Side-chain preferences of a nanobody designed against a Flavobacterium lipocalin

The target is a lipocalin family protein from Flavobacterium, or possibly one domain of it. The site comprises several strands, their neighboring loops and a short helical segment.

The target sequence is: MKKITLYLSALILLSFTIQQFSETNLIGKWKIIKIKNNVGSEIGASAFYGQTFTYKNDHTIVHFNPENSLYKEQTGKWELVENIIYHYDDEQEKNQFGKIIKLNHTEFVVEQTKDKIVTTIFYKRIK

The starting binder, a 113-residue nanobody, is: QVQLQESGGGLVQAGGSLRLSCAASGNIFGIIGMGWYRQAPGKEREFVAAIGFGGNTQYADSVKGRFTISRDNAKNTVYLQMNSLKPEDTAVYYCASADLQYWGQGTQVTVSS

The two are predicted to dock like this:
Amino acid sequence: MKKITLYLSALILLSFTIQQFSETNLIGKWKIIKIKNNVGSEIGASAFYGQTFTYKNDHTIVHFNPENSLYKEQTGKWELVENIIYHYDDEQEKNQFGKIIKLNHTEFVVEQTKDKIVTTIFYKRIK
Amino acid sequence: QVQLQESGGGLVQAGGSLRLSCAASGNIFGIIGMGWYRQAPGKEREFVAAIGFGGNTQYADSVKGRFTISRDNAKNTVYLQMNSLKPEDTAVYYCASADLQYWGQGTQVTVSS
Repeated sequence: MKKITLYLSALILLSFTIQQFSETNLIGKWKIIKIKNNVGSEIGASAFYGQTFTYKNDHTIVHFNPENSLYKEQTGKWELVENIIYHYDDEQEKNQFGKIIKLNHTEFVVEQTKDKIVTTIFYKRIK
Repeated sequence: QVQLQESGGGLVQAGGSLRLSCAASGNIFGIIGMGWYRQAPGKEREFVAAIGFGGNTQYADSVKGRFTISRDNAKNTVYLQMNSLKPEDTAVYYCASADLQYWGQGTQVTVSS
């Protein structure tokens, strides 16, 4: 009985910790510093220069791309369920953006998997 | 949500040139850049070139100086200009988003000797 109770307490504590870090720390403005994957050579992480992603309190997300003259700023919605981020487009389709691997005040790391391709995106907070 | 469509492949003599296009359509939210990958028969898919929507580029060593990736901001289209083509450039060329979550169907490039 003690061992089972200890394991359940540890699971609850880990779940609580993940929830505390997830939403409070996610809100803010982020830039991509690196993308890694399992299917090729270096993805030009420096090529994401100037782009930012802002998660807002009202659950909107803003993608700013200063070099896109047609779509410099685009808005969507976000939802966080445990450690999985979903993004909604204008058509309100729920898309799993990825699984949070790390989230603190300054760092945000997301893992995406599609058809055996695993991509890890590393963000750093700007604000 | 995002669809990628390649075009411009074909048959060309060694030393020749081709220009590939990749058009992105649909809601481009979250698309941070695009790249080209290729797969020859019996080989694994390999990186060719990438361009971020900030304009910075990156190339595989095997194509540097011969291939140029560029972008048309007004059309959400990226291009791969392939010059001095060699038989070993023969492959299916795929366009992909920089995070590799969206892929095109591929376009065949065949370089005859």

Both chains are numbered sequentially, without an antibody numbering scheme. All structures and outcomes here are computed, and none has been tested by experiment. Each mutant is made from and compared with the template, the best design up to that point. Edits always refer to the binder.

The first mutant is D99N, in CDR3, where the aspartate's backbone hydrogen-bonds to target T119. Our calculations indicate that it is neutral toward complex formation, and the template stays. The asparagine keeps that bond and adds one to target Q112, but binder Q101 loses its own bond to Q112, so the changes may cancel.

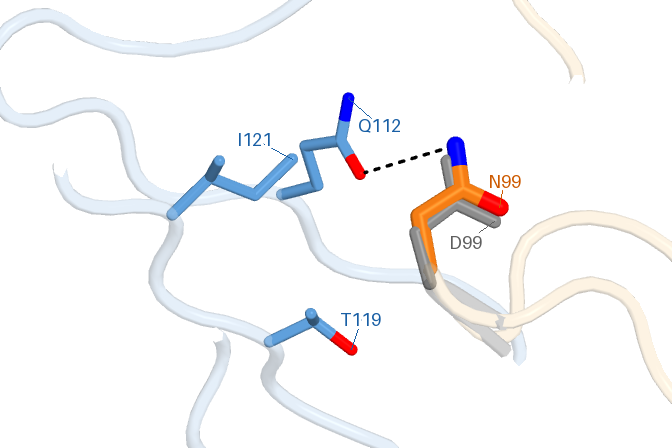
D99N near target Q112, T119 and I121, with the old side chain gray, the new one orange and target residues blue. Here and below, any dashes link polar atoms that lie close in one sampled model; the text goes by what most predictions agree on, which may be fewer bonds.

I31L+G54S alters CDR1 and CDR2. I31 grazes target Q51 and H63, while G54 lies loosely against target A47, Y49, Q51, N65 and E67. One would expect this mutant to bind more tightly, and it becomes the template. L31 remains peripheral, but S54 and binder F53 now pack on target E67, while binder N56 loosens its hold on the helix. Better packing on the E67 loop may explain the gain, though neither edit is tested alone.

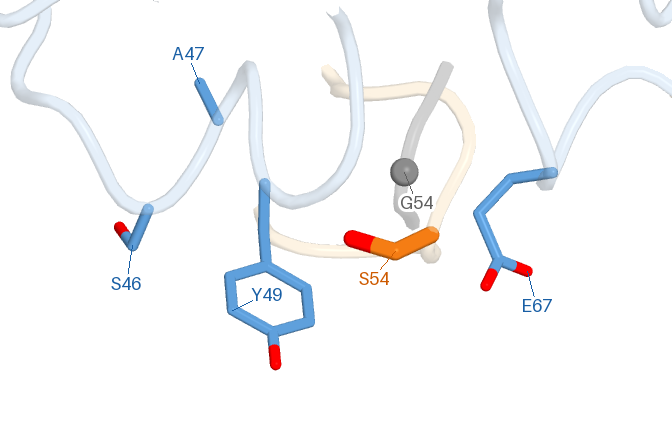
G54S near target S46, A47, Y49 and E67.

In L31F+I32L+D99N+L100E, L31 starts at the margin and D99 bonds to target T119. Binder I32 packs on target I32, F48, Q51 and F53, and L100 on target N37 and I117. The set is predicted to be strongly affinity-reducing and is dropped. No reliable complex emerges. Since D99N was neutral earlier, suspicion falls on the added bulk at 31, the altered branching at 32 or the charge beside target I117.

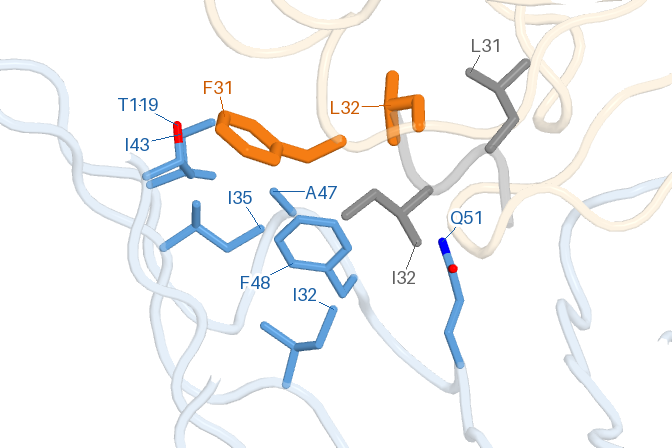
I32L and L31F near target I32, I35, F48 and Q51.

D99E lengthens the aspartate whose backbone bonds to target T119. Compared with the template, it shows a predicted loss of affinity and is not kept. The glutamate packs on target Q112 but gives up the T119 bond, and new contacts from binder Y37 and A50 do not compensate. As asparagine preserves that bond, the extra length probably displaces the backbone.

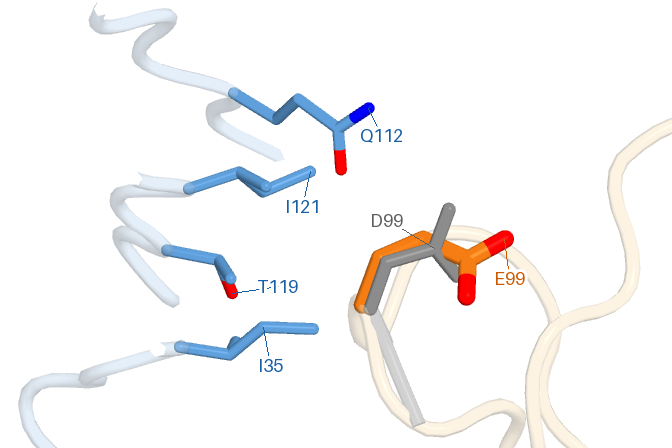
D99E near target I35, Q112, T119 and I121.

L31I+I32L+F53Y+Y102L changes the peripheral L31, the I32 that rests by target F48 and Q51, and Y102, which has no stable contact. It also replaces binder F53, packed on target N65, E67 and N68. The calculations indicate that it disfavors complex formation, so the template stands. L32 keeps its hydrophobic partners but loses Q51, and Y53 retains only N65. Hydrogen bonds from binder G30, N73 and D99 also disappear, suggesting a broader shift in fit.

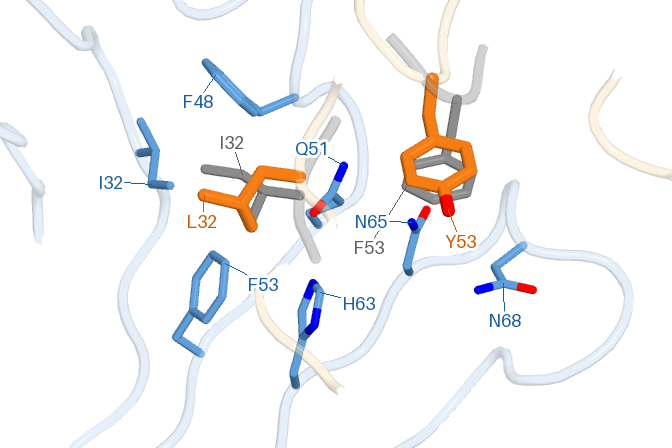
I32L and F53Y near target F48, Q51, F53, N65 and N68.

N27D+S54I replaces an asparagine hydrogen-bonded to target D89 and the serine against target E67. One would expect much weaker binding, and both edits are discarded. The model finds no dependable placement. D27 would face another carboxylate, and a branched isoleucine may fit poorly at 54, so either could be responsible.

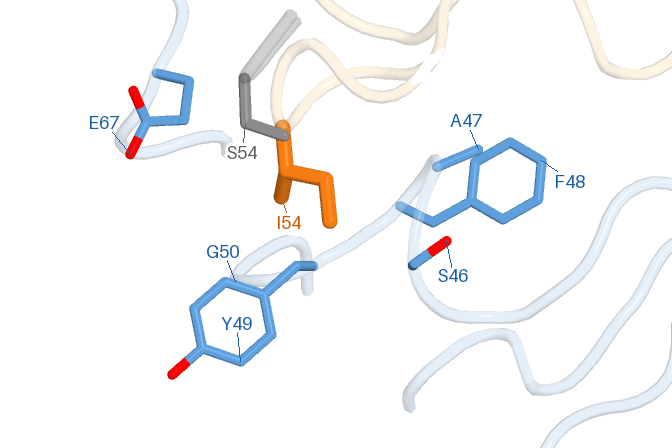
S54I overlaid on the template's pose, near target S46, A47, Y49 and E67.

I32G+F53N changes the binder's contacts with the target's F48 patch and N65 to N68 loop, respectively. The predicted effect is sharply affinity-reducing, and the template is retained. The complex cannot be modelled with confidence. Glycine removes one hydrophobic side chain and asparagine makes the other small and polar, which plausibly leaves too little packing.

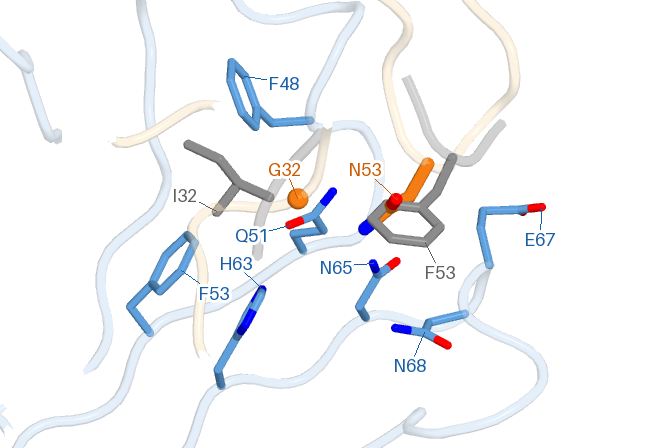
I32G and F53N near target F48, Q51, F53, N65 and E67.

In F29H+N56P, the original F29 lies among target I61, H63, Q74, T75 and H87, and N56 rests on target S46. Relative to the template, the mutant shows a large computed loss of affinity and is set aside. Its orientation is uncertain. Histidine may be too polar to replace the phenyl ring, although proline could also distort CDR2.

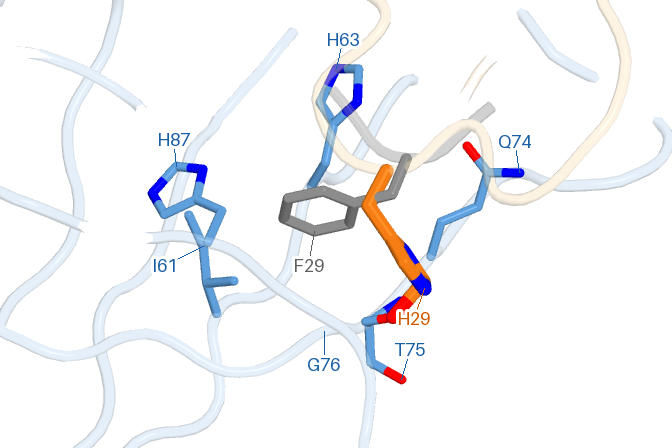
F29H near target I61, H63, Q74, T75 and H87.

F29P+D99H changes the same phenylalanine, in its pocket by target H63 and H87, and the aspartate bonded to target T119. Our calculations indicate that it strongly disfavors the complex, and it is not adopted. No trustworthy structure results. Proline would leave much of the pocket empty and constrain CDR1, while histidine may crowd position 99.

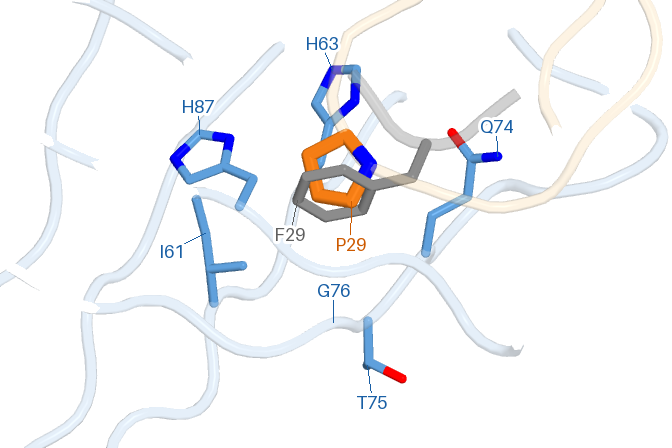
F29P near target I61, H63, Q74, T75 and H87.

G30F+D99E replaces residues whose backbones bond to target H63 and T119, respectively. Binding is expected to be far weaker, leaving the template unchanged. F30 takes over target I61, H63 and H87, while binder F29 loses them and moves to target D89. E99 makes only glancing contact. D99E is unfavorable alone, but the larger drop here suggests an added cost from displacing F29.

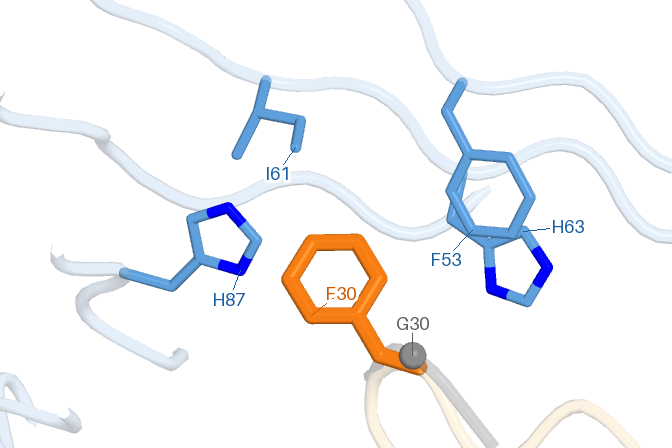
G30F near target F53, I61, H63 and H87.

A98L enlarges a CDR3 alanine that packs on target F48. It is predicted to be strongly affinity-enhancing and becomes the template. The leucine stays on F48, and binder F47 gains target I43, although binder I32 no longer packs on target Q51. This single edit earns the credit, probably by filling hydrophobic space that alanine leaves open.

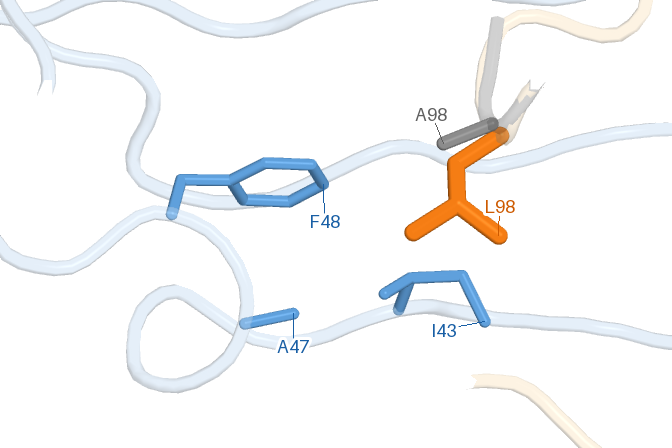
A98L near target I43, A47 and F48.

In A50G+T57A+D99N+L100A, A50 grazes target I43 and T57 has no lasting contact. D99 bonds to target T119, and L100 packs on target N37 and I117. Against the template, the mutant shows a predicted gain in affinity, and all four edits are carried forward. G50 and A57 make no stable contact, A100 touches only lightly, and N99 bonds to both Q112 and T119. Binder L98 reaches target I43, F47 meets target G40, and Y37 bonds to target N37, while binder Q58 and Q101 lose hydrogen bonds. Smaller side chains may let the surfaces settle together, but no edit can be credited individually.

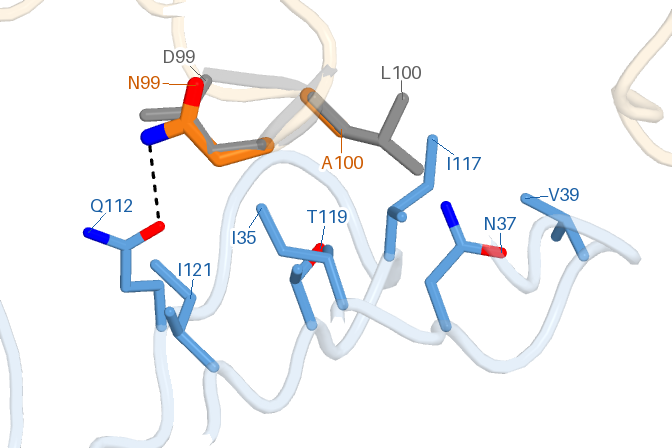
L100A and D99N near target N37, Q112, I117 and T119.

F29M+L31A+I32V+S54D changes F29 in the target's H63 pocket, the marginal L31, I32 on the target's F48 patch, and S54, now bonded to the backbone of target S46. The calculations indicate that it markedly disfavors complex formation, and it is dropped. A31 and V32 keep their predecessors' contacts. M29, however, loses target G76 and H87, and D54 trades its bond for packing on target A47. A poorly filled pocket and a charge near target E67 are plausible causes.

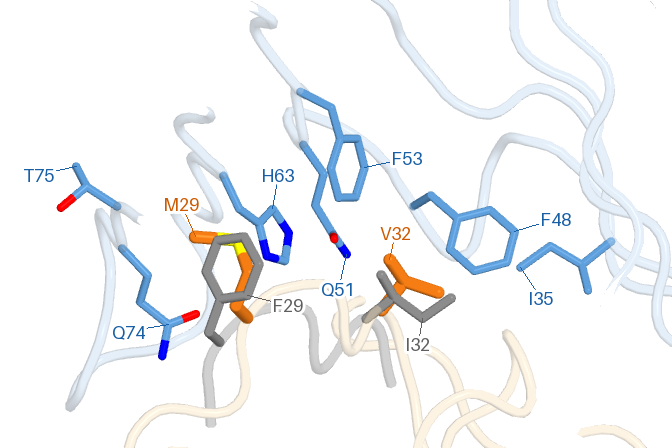
F29M and I32V near target F48, Q51, F53, H63 and Q74.

I32P+F53G+S54Y+N56I replaces I32 on the target's F48 patch, F53 on its E67 loop, and S54 and N56, both at target S46. One would expect considerably weaker binding, so the template remains. P32 loses target I32 and F53, and G53 exchanges loop packing for a backbone bond to target A47. Y54 spreads across target Y49, G50, P66 and E67, and I56 adds Y49. These new contacts apparently cannot replace the lost packing.

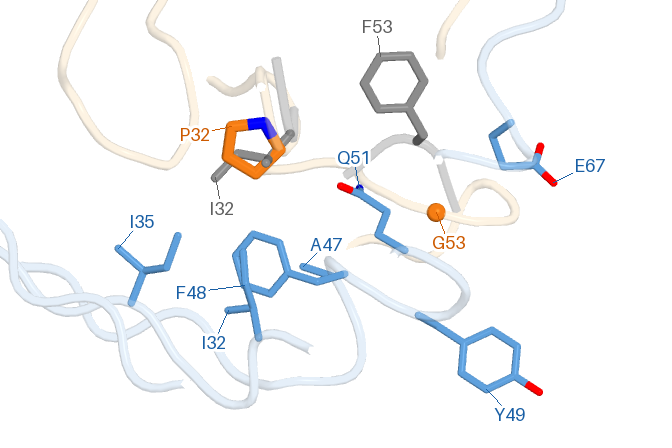
I32P and F53G near target I32, A47, F48, Q51 and E67.

G30R+L98F changes the glycine bonded to target H63 and the leucine on target I43 and F48. The pair is predicted to be severely affinity-reducing and is not retained. No convincing binding mode is found. Arginine may crowd position 30, or phenylalanine may overfill the space at 98, and the two cannot be separated.

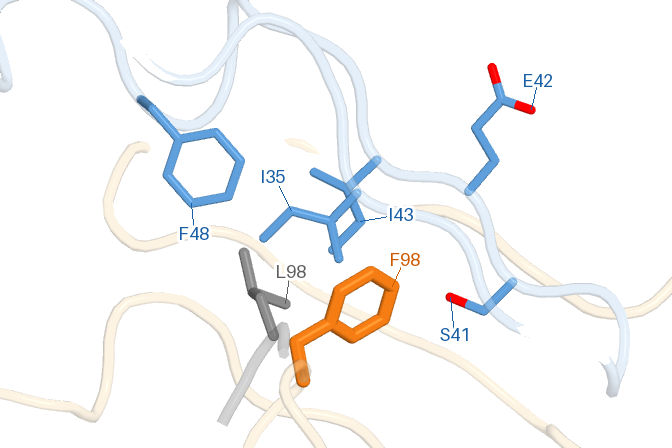
L98F near target I35, I43 and F48.

In I28V+G52R+F53V+S54D, I28 initially packs on target Y71 and Q74, and G52 skims target A47. Binder F53 lies on the target's E67 loop, and S54 bonds to target S46. Compared with the template, the mutant shows a large modelled loss of affinity and is discarded. R52 packs on A47, but V28 loses Q74, and V53 and D54 make only faint contact. Binder N73 also loses its bond to E67, suggesting that this side of the interface loosens.

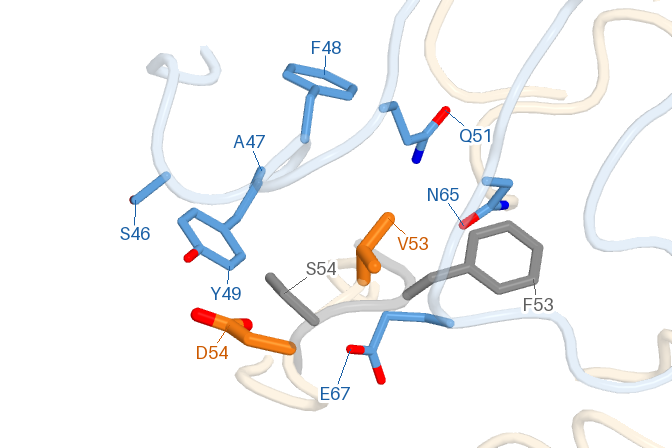
F53V and S54D near target S46, A47, Q51, N65 and E67.

G30P replaces the glycine whose backbone bonds to target H63. Our calculations indicate that it disfavors complex formation, and the template stays. Proline, which has no backbone NH, makes no stable contact. Binder F29 takes up a backbone bond to H63 but loses target G76 and H87. Together with the F30 and R30 mutants, this suggests that glycine's small size and flexibility help seat F29.

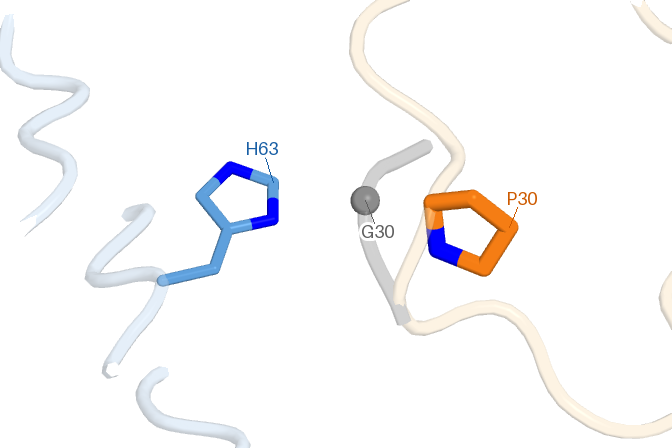
G30P near target H63.

The best design carries I31L+A50G+G54S+T57A+A98L+D99N+L100A. Its interface is modelled with confidence, and it is predicted to bind far better than the starting nanobody.

Its sequence is: QVQLQESGGGLVQAGGSLRLSCAASGNIFGLIGMGWYRQAPGKEREFVAGIGFSGNAQYADSVKGRFTISRDNAKNTVYLQMNSLKPEDTAVYYCASLNAQYWGQGTQVTVSS

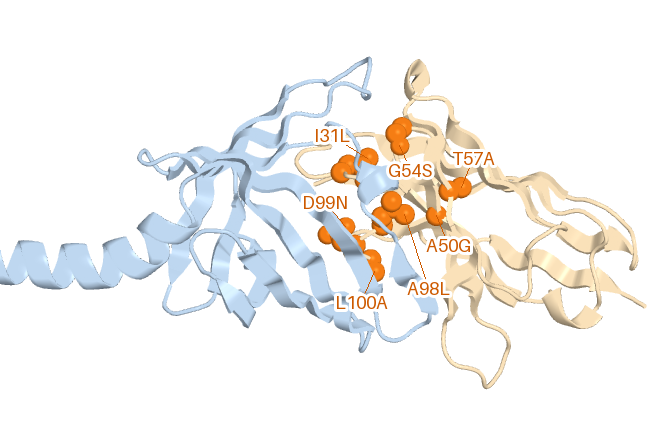
The final complex, with the target pale blue, the binder pale orange and side chains that differ from the start as orange spheres.

The predictions favor a binder with phenylalanine at 29, filling the pocket around target I61, H63 and H87, and glycine beside it at 30. They favor isoleucine at 32 and leucine at 98 on either side of target F48, with A98L the clearest single gain. Phenylalanine at 53 suits the target's N65 to N68 loop. The preferred polar contacts come from small, neutral residues: binder N27 to target D89, S54 to target S46, and asparagine at 99 to target Q112 and T119, although aspartate does about as well there. Small side chains at 50, 57 and 100 are favored only as part of a group.

The predictions argue most directly against proline at 30 and glutamate at 99. Evidence from combined edits also cautions against replacing F29, adding bulk at 30, shrinking 32 or 53, placing an aromatic ring at 98, and introducing acidic residues at 27 or 54, near the target's own carboxylates.